# Editing a minibinder against Prp

The target is the ribosomal processing cysteine protease Prp from Lactobacillaceae.

Target sequence: MIQVKVNQLTMPNKISITGHAQSGPYGQDIVCAAVSTLYSQLNEYLSDAEIADDGNHVYINVRTLDEGDKRLLTAFTGTVEQLAMQYPKNVTLTSGD

Starting binder: MSRAELMNLAAKIAIAEGKAYDEDEPLSEDEVIAYAKEWVRENGITGVTESNLREAYAILMSH

Predicted starting complex, target first:
């Protein structure tokens, strides 16, 4: 199960992505591919974020939020929510306080 | 369509496949795109071409 946690109540905003779908080769698990794509989008386009990735856990500290960053995080969160609704056994989304 | 938009669309392709297909058998690209077109139409998303969907699918499969 992939657990996505998003906390936007404080600065820095914090995102964590933990776990795996525990499937075979990466290209055969469309849910892992989708989450990895959304993570890559954040990594490529957030203006000022600190990212730690140890292979099993991804932690993102979003240090600056311009208007583009806010839209990106809204799109990320909304799309992960849709994924979690469609694949409730594979993905969860927890919003912070 | 920008790359950022294509990456978000790529994740939505996974959602469309899951809504339309509950078998454990892999779908071909053409089958996935057909489900994605239907999902896009059903959700009122305009301005998305088949070319956009195929490009997004390639991004999805690269991850």
């Amino acid at each position: 199960m992939i657990q996505v946690k998003v906390n936007q109540l404080t600065m820095p905003n914090k995102i964590s992505i933990t776990g795996h779908a525990q499937s075979g080769p990466y290209g055969q698990d469309i849910v892992c591919a989708a989450v990895s794509t959304l993570y890559s989008q954040l990594n490529e386009y957030l203006s000022d974020a600190e990212i730690a990735d140890d292979g099993n856990h991804v932690y993102i500290n979003v240090r600056t939020l311009d208007e583009g960053d806010k839209r990106l995080l809204t799109a990320f969160t909304g799309t992960v929510e849709q994924l979690a609704m469609q694949y409730p056994k594979n993905v969860t989304l927890t919003s912070g306080d | 369509m920008s790359r950022a938009e294509l990456m978000n669309l790529a994740a939505k392709i996974a959602i469309a496949e899951g809504k339309a297909y509950d078998e454990d058998e892999p779908l071909s690209e053409d089958e996935v795109i057909a489900y994605a077109k239907e999902w896009v139409r059903e959700n009122g998303i305009t301005g998305v071409t088949e070319s956009n969907l195929r490009e997004a699918y390639a991004i999805l499969m690269s991850h």

All structures and binding outcomes here come from computation, and none has been measured.

## 1. K19P

Is predicted binding tighter or looser after K19P? Tighter, and this variant becomes the baseline.

The binder's loop residue Lys19 rests against target Gln86. Proline only grazes it, and binder Gly18 loses its backbone hydrogen bond there. However, binder Tyr21 now meets target Ile30 and Tyr87, and binder Lys12 meets target Thr79. Proline may stiffen the loop in a useful shape.

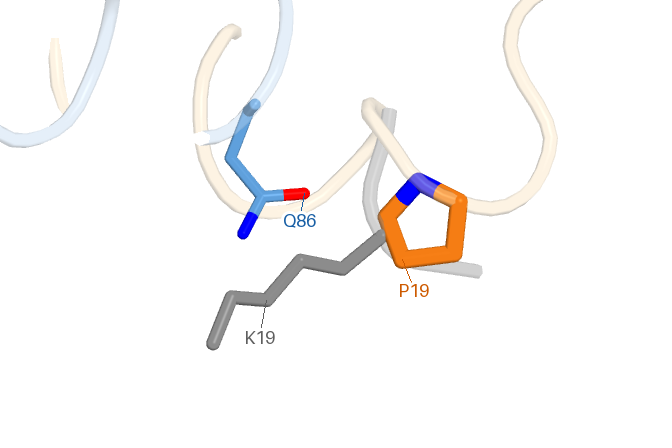
K19P beside target Gln86, with the old side chain gray, the new one orange and the target blue. Each close-up shows one of several predicted models, with close polar atoms joined by dashes; only those that persist from model to model count as bonds in the text.

## 2. A4E, G18N, P19A

Is the variant with A4E, G18N and P19A predicted to bind better than the baseline, worse or the same? Far worse.

In the baseline, the binder's Ala4 (helix 1) and Gly18 (loop) make backbone hydrogen bonds to target Gln41 and Tyr87, respectively. The variant cannot be placed reliably on the target, and no single edit can be blamed.

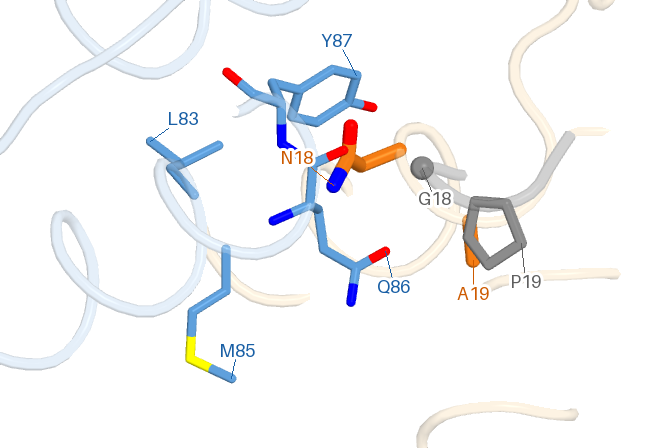
G18N and P19A overlaid on the baseline pose, near target Leu83, Met85, Gln86 and Tyr87.

## 3. A20P

Would A20P strengthen the binder's modelled grip? No, it stays roughly where it was, and the baseline is unchanged.

Neither residue at this loop position touches the target steadily. Binder Pro19 settles against target Gln86 while binder Tyr21 leaves target Tyr87, perhaps an even trade.

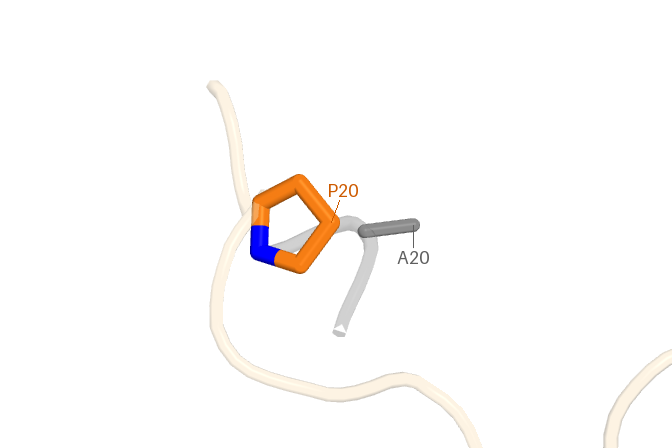
A20P, with no target residue near enough to draw.

## 4. I15Y, E17Y, M61K

How does the variant with I15Y, E17Y and M61K compare in predicted affinity? It falls far short of the baseline.

In helix 1, binder Tyr15 keeps isoleucine's contacts with target Gln82 and Leu83 and adds Gln86, while binder Tyr17 leans on target Ile30. In helix 3, binder Lys61 gives up methionine's contact with Ile30. Lost nonpolar packing or excess aromatic bulk could be responsible.

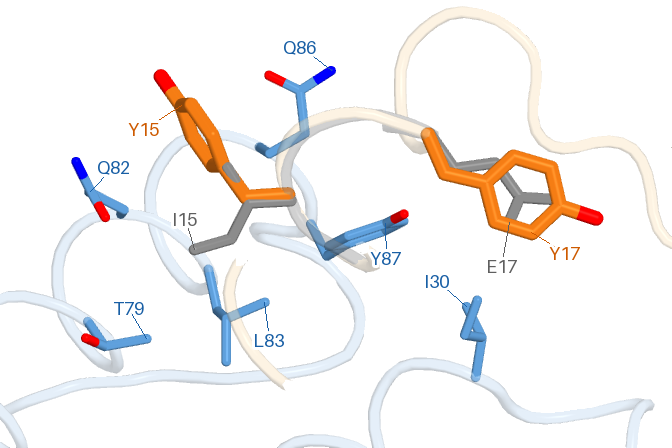
I15Y and E17Y with target Ile30, Gln82, Leu83, Gln86 and Tyr87.

## 5. A10T

Tighter or looser binding in the model after A10T? Far looser.

Binder Ala10, in helix 1, only brushes target Thr37, and with threonine no dependable bound arrangement emerges. A side chain that branches near the backbone may crowd this spot or strain the helix.

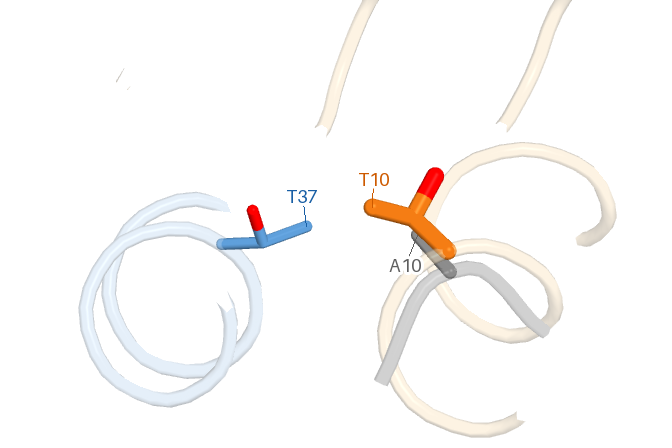
A10T next to target Thr37.

## 6. M7G

Is the M7G variant expected to bind better, worse or the same? Far worse.

Binder Met7 extends from helix 1 across target Thr37, Ser40, Gln41 and Glu44. Glycine scarcely reaches Thr37 and Gln41, and the hydrogen bonds from binder Asn8 to target Thr79 and binder His63 to target Ser40 disappear. Removing the side chain probably leaves a gap and loosens the helix.

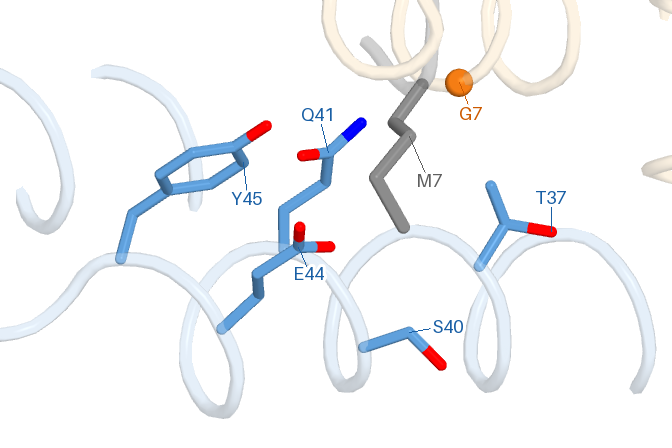
M7G with target Thr37, Ser40, Gln41, Glu44 and Tyr45.

## 7. E17V, A20P, Y35K

Would E17V, A20P and Y35K together strengthen the predicted grip? Yes, and all three enter the baseline.

Binder Val17 nestles against target Ile30, which glutamate only skimmed, and binder Ile15 gains a backbone hydrogen bond to target Gln86. Binder positions 20 and 35 (helix 2) have no lasting target contact before or after. Giving Ile30 a nonpolar partner plausibly helps, especially as A20P alone changes little, but E17V is never tested separately.

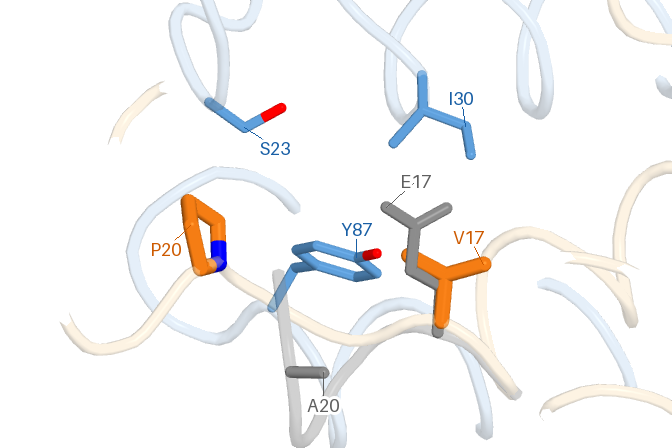
E17V and A20P with target Ser23, Ile30 and Tyr87.

## 8. L60I

How does the L60I variant compare in computed affinity? It lands far below the baseline.

Either side chain at this helix 3 position sits against target Ile30, Ala33 and Ala34. Elsewhere, binder Lys12 loses its hydrogen bond to target Gln82. Isoleucine's branching may suit the helix less well, but the contacts do not explain so large a drop.

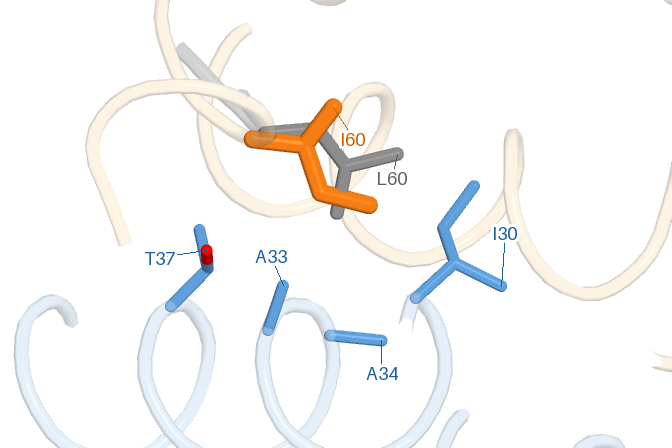
L60I against target Ile30, Ala33, Ala34 and Thr37.

## 9. M7L, G18S, P19G

Is modelled binding tighter or looser after M7L, G18S and P19G? Much looser.

Binder Leu7 still covers target Thr37 and Gln41 but misses Ser40 and Glu44. In the binder's loop, Ser18 lacks glycine's backbone hydrogen bond to target Tyr87, and Gly19 retains little of proline's contact with target Gln86 and Tyr87. Shorter reach and a reshaped loop may both contribute.

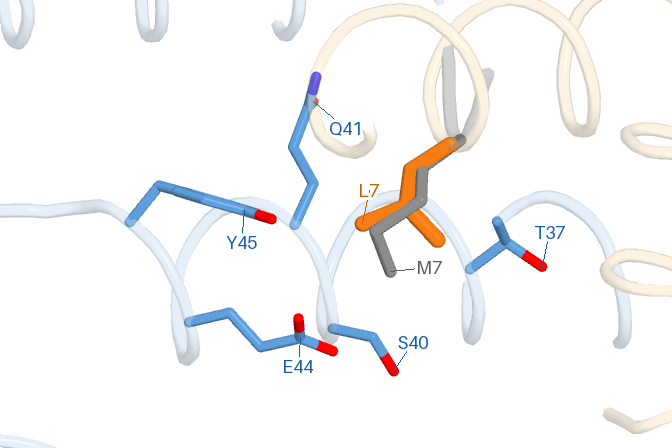
M7L with target Thr37, Ser40, Gln41, Glu44 and Tyr45.

## 10. M7R

Does M7R leave predicted binding better, worse or the same? Worse.

Binder Arg7 keeps contact with target Thr37, hydrogen-bonds to Ser40 and Gln41, and forms a salt bridge with Glu44. Yet binder Asn8 trades target Thr79 for Gln41, and binder Arg3 and Ala11 lose packing against target Tyr45 and Ala34, respectively. The new polar bonds apparently do not repay the disturbed fit along helix 1.

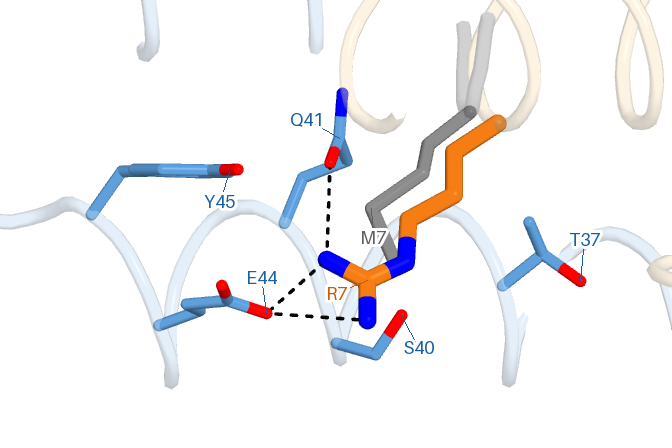
M7R among target Thr37, Ser40, Gln41, Glu44 and Tyr45.

## 11. M7G

Would M7G strengthen the expected grip of the current baseline? No, it weakens it greatly.

As in variant 6, binder Gly7 keeps only faint contact with target Thr37 and Gln41. This time nothing is lost elsewhere, which suggests that methionine's own packing matters.

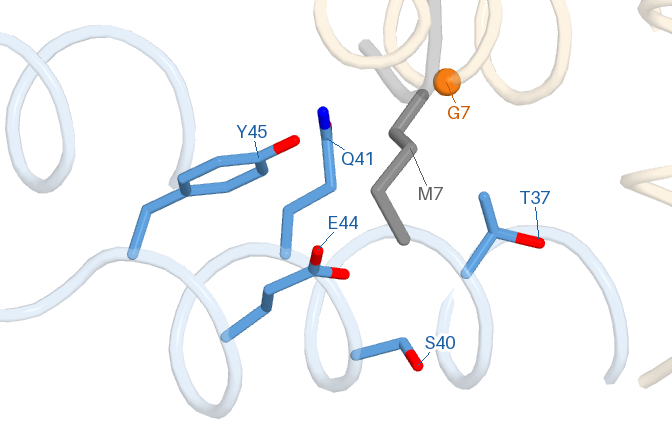
M7G facing target Thr37, Ser40, Gln41, Glu44 and Tyr45.

## 12. R3I, G18A, H63Y

How does predicted affinity with R3I, G18A and H63Y compare with the baseline's? It falls far short.

Binder Ile3, in helix 1, cannot make arginine's salt bridge to target Glu44. Binder Ala18 loses the backbone hydrogen bond to target Tyr87. At the binder's end, Tyr63 keeps histidine's hydrogen bond to target Ser40 but not the one to Thr37. Each edit removes a polar link, so any could contribute.

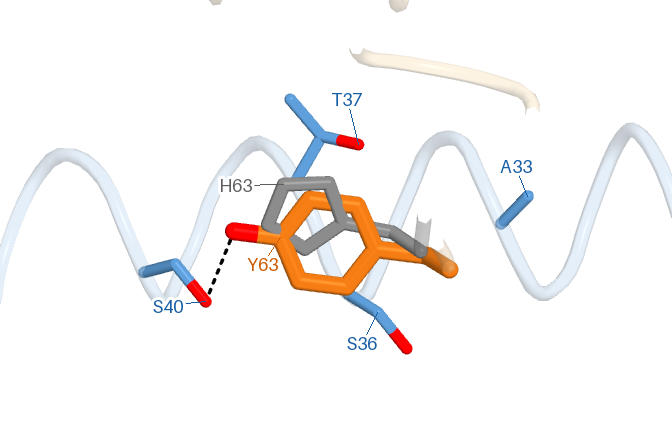
H63Y with target Ala33, Ser36, Thr37 and Ser40.

## 13. I15M

Tighter or looser computed binding after I15M? Far looser.

Binder Met15 keeps isoleucine's contacts, reaches target Thr79 and adds a backbone hydrogen bond to target Tyr87. Further along helix 1, however, binder Arg3, Met7 and Asn8 lose their respective contacts with target Tyr45, Glu44 and Thr79. The longer side chain may nudge the helix out of place.

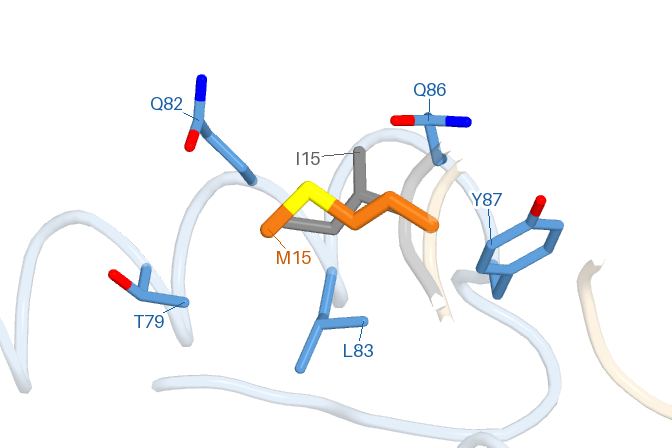
I15M with target Thr79, Gln82, Leu83, Gln86 and Tyr87.

## 14. A14G, I15F, P19M

Is the variant with A14G, I15F and P19M modelled as binding better, worse or the same? Far worse.

In the baseline, these binder positions together cover target Ile30, Gln82, Leu83, Gln86 and Tyr87. The variant has no trustworthy placement, so its contacts offer no explanation. Glycine could weaken the helix, phenylalanine could crowd the site, and methionine could relax the loop.

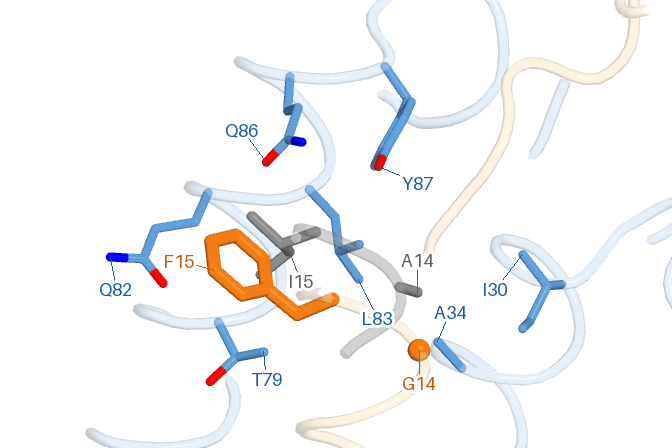
I15F and A14G near target Ile30, Ala34, Gln82, Leu83, Gln86 and Tyr87.

## 15. P20R

Would P20R strengthen the binder's predicted hold? Yes, and this variant becomes the baseline.

Binder Pro20 has no steady partner, whereas Arg20 lies against target Tyr26, a sensible pairing since arginine often associates with aromatic rings. Neighbouring binder Tyr21 now meets target Lys89 and Asn90, hydrogen-bonding to the latter. The gain probably comes from the loop engaging more of the target.

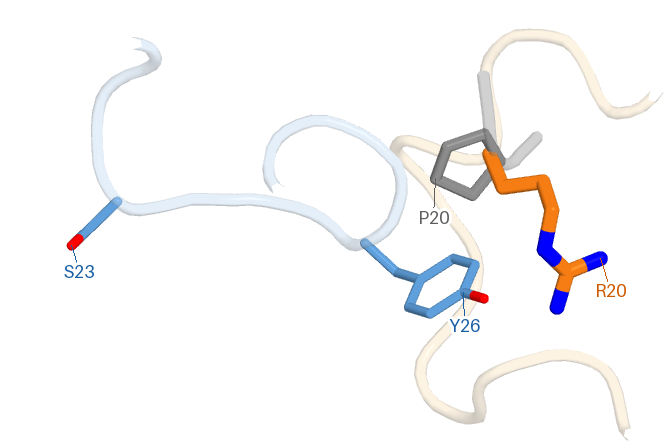
P20R beside target Ser23 and Tyr26.

## 16. R3Q, I15L, E23S

How does the variant with R3Q, I15L and E23S compare in expected affinity? It falls short of the baseline.

Binder Gln3 touches target Tyr45 but lacks the salt bridge to Glu44. Binder Leu15 preserves isoleucine's contacts, although binder Pro19 loses its packing against target Gln86 and Tyr87. In the loop, binder Ser23 drops a glancing contact with target Tyr26. The missing charge pair and loop contacts are plausible causes, though the edits cannot be separated.

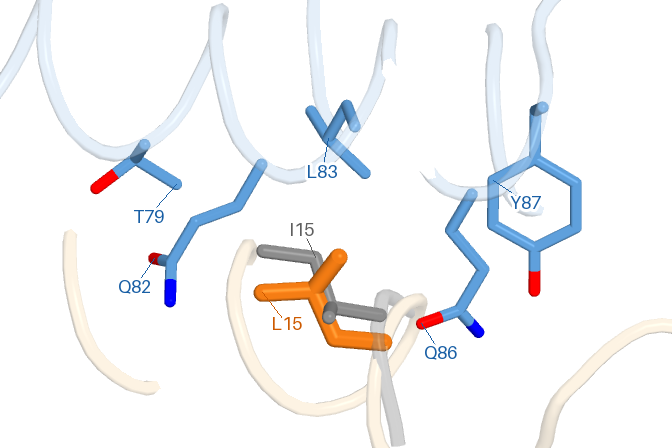
I15L with target Thr79, Gln82, Leu83, Gln86 and Tyr87.

## What Prp wants from a binder

The best design is variant 15, which is predicted to bind far better than the start. Its net edits are E17V, K19P, A20R and Y35K.

Final binder: MSRAELMNLAAKIAIAVGPRYDEDEPLSEDEVIAKAKEWVRENGITGVTESNLREAYAILMSH

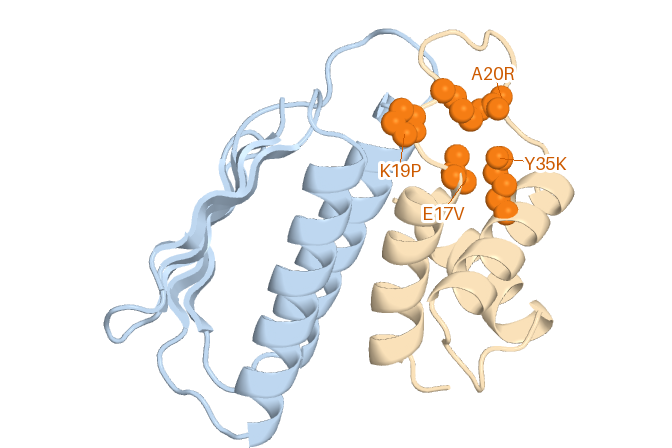
The final complex, with the target pale blue, the binder pale orange and side chains that differ from the start as orange spheres.

The predictions favor a closely fitted helix 1. Binder position 7 does best with long, flexible methionine spanning target Thr37, Ser40, Gln41 and Glu44, and position 15 with isoleucine against target Gln82 and Leu83. The best binder also keeps small alanines at 4, 10, 11 and 14, hydrogen-bonding Asn8 and Lys12, and positively charged Arg3 opposite target Glu44. Its nonpolar Val17 meets target Ile30.

In the binder's following loop, the predictions favor rigid Pro19 and an Arg20 that reaches target Tyr26, with binder Tyr21 contacting target Pro25, Lys89 and Asn90. Binder Gly18 looks worth keeping, although it is only replaced alongside other edits. Near the binder's end, Leu60 covers target Ile30, Ala33 and Ala34, and binder His63 hydrogen-bonds to target Thr37 and Ser40.

The predictions disfavor glycine or arginine at binder position 7, threonine at 10, methionine at 15 and isoleucine at 60. Even an edit that adds local contacts can lower predicted affinity, as M7R and I15M do while losing contacts elsewhere along helix 1.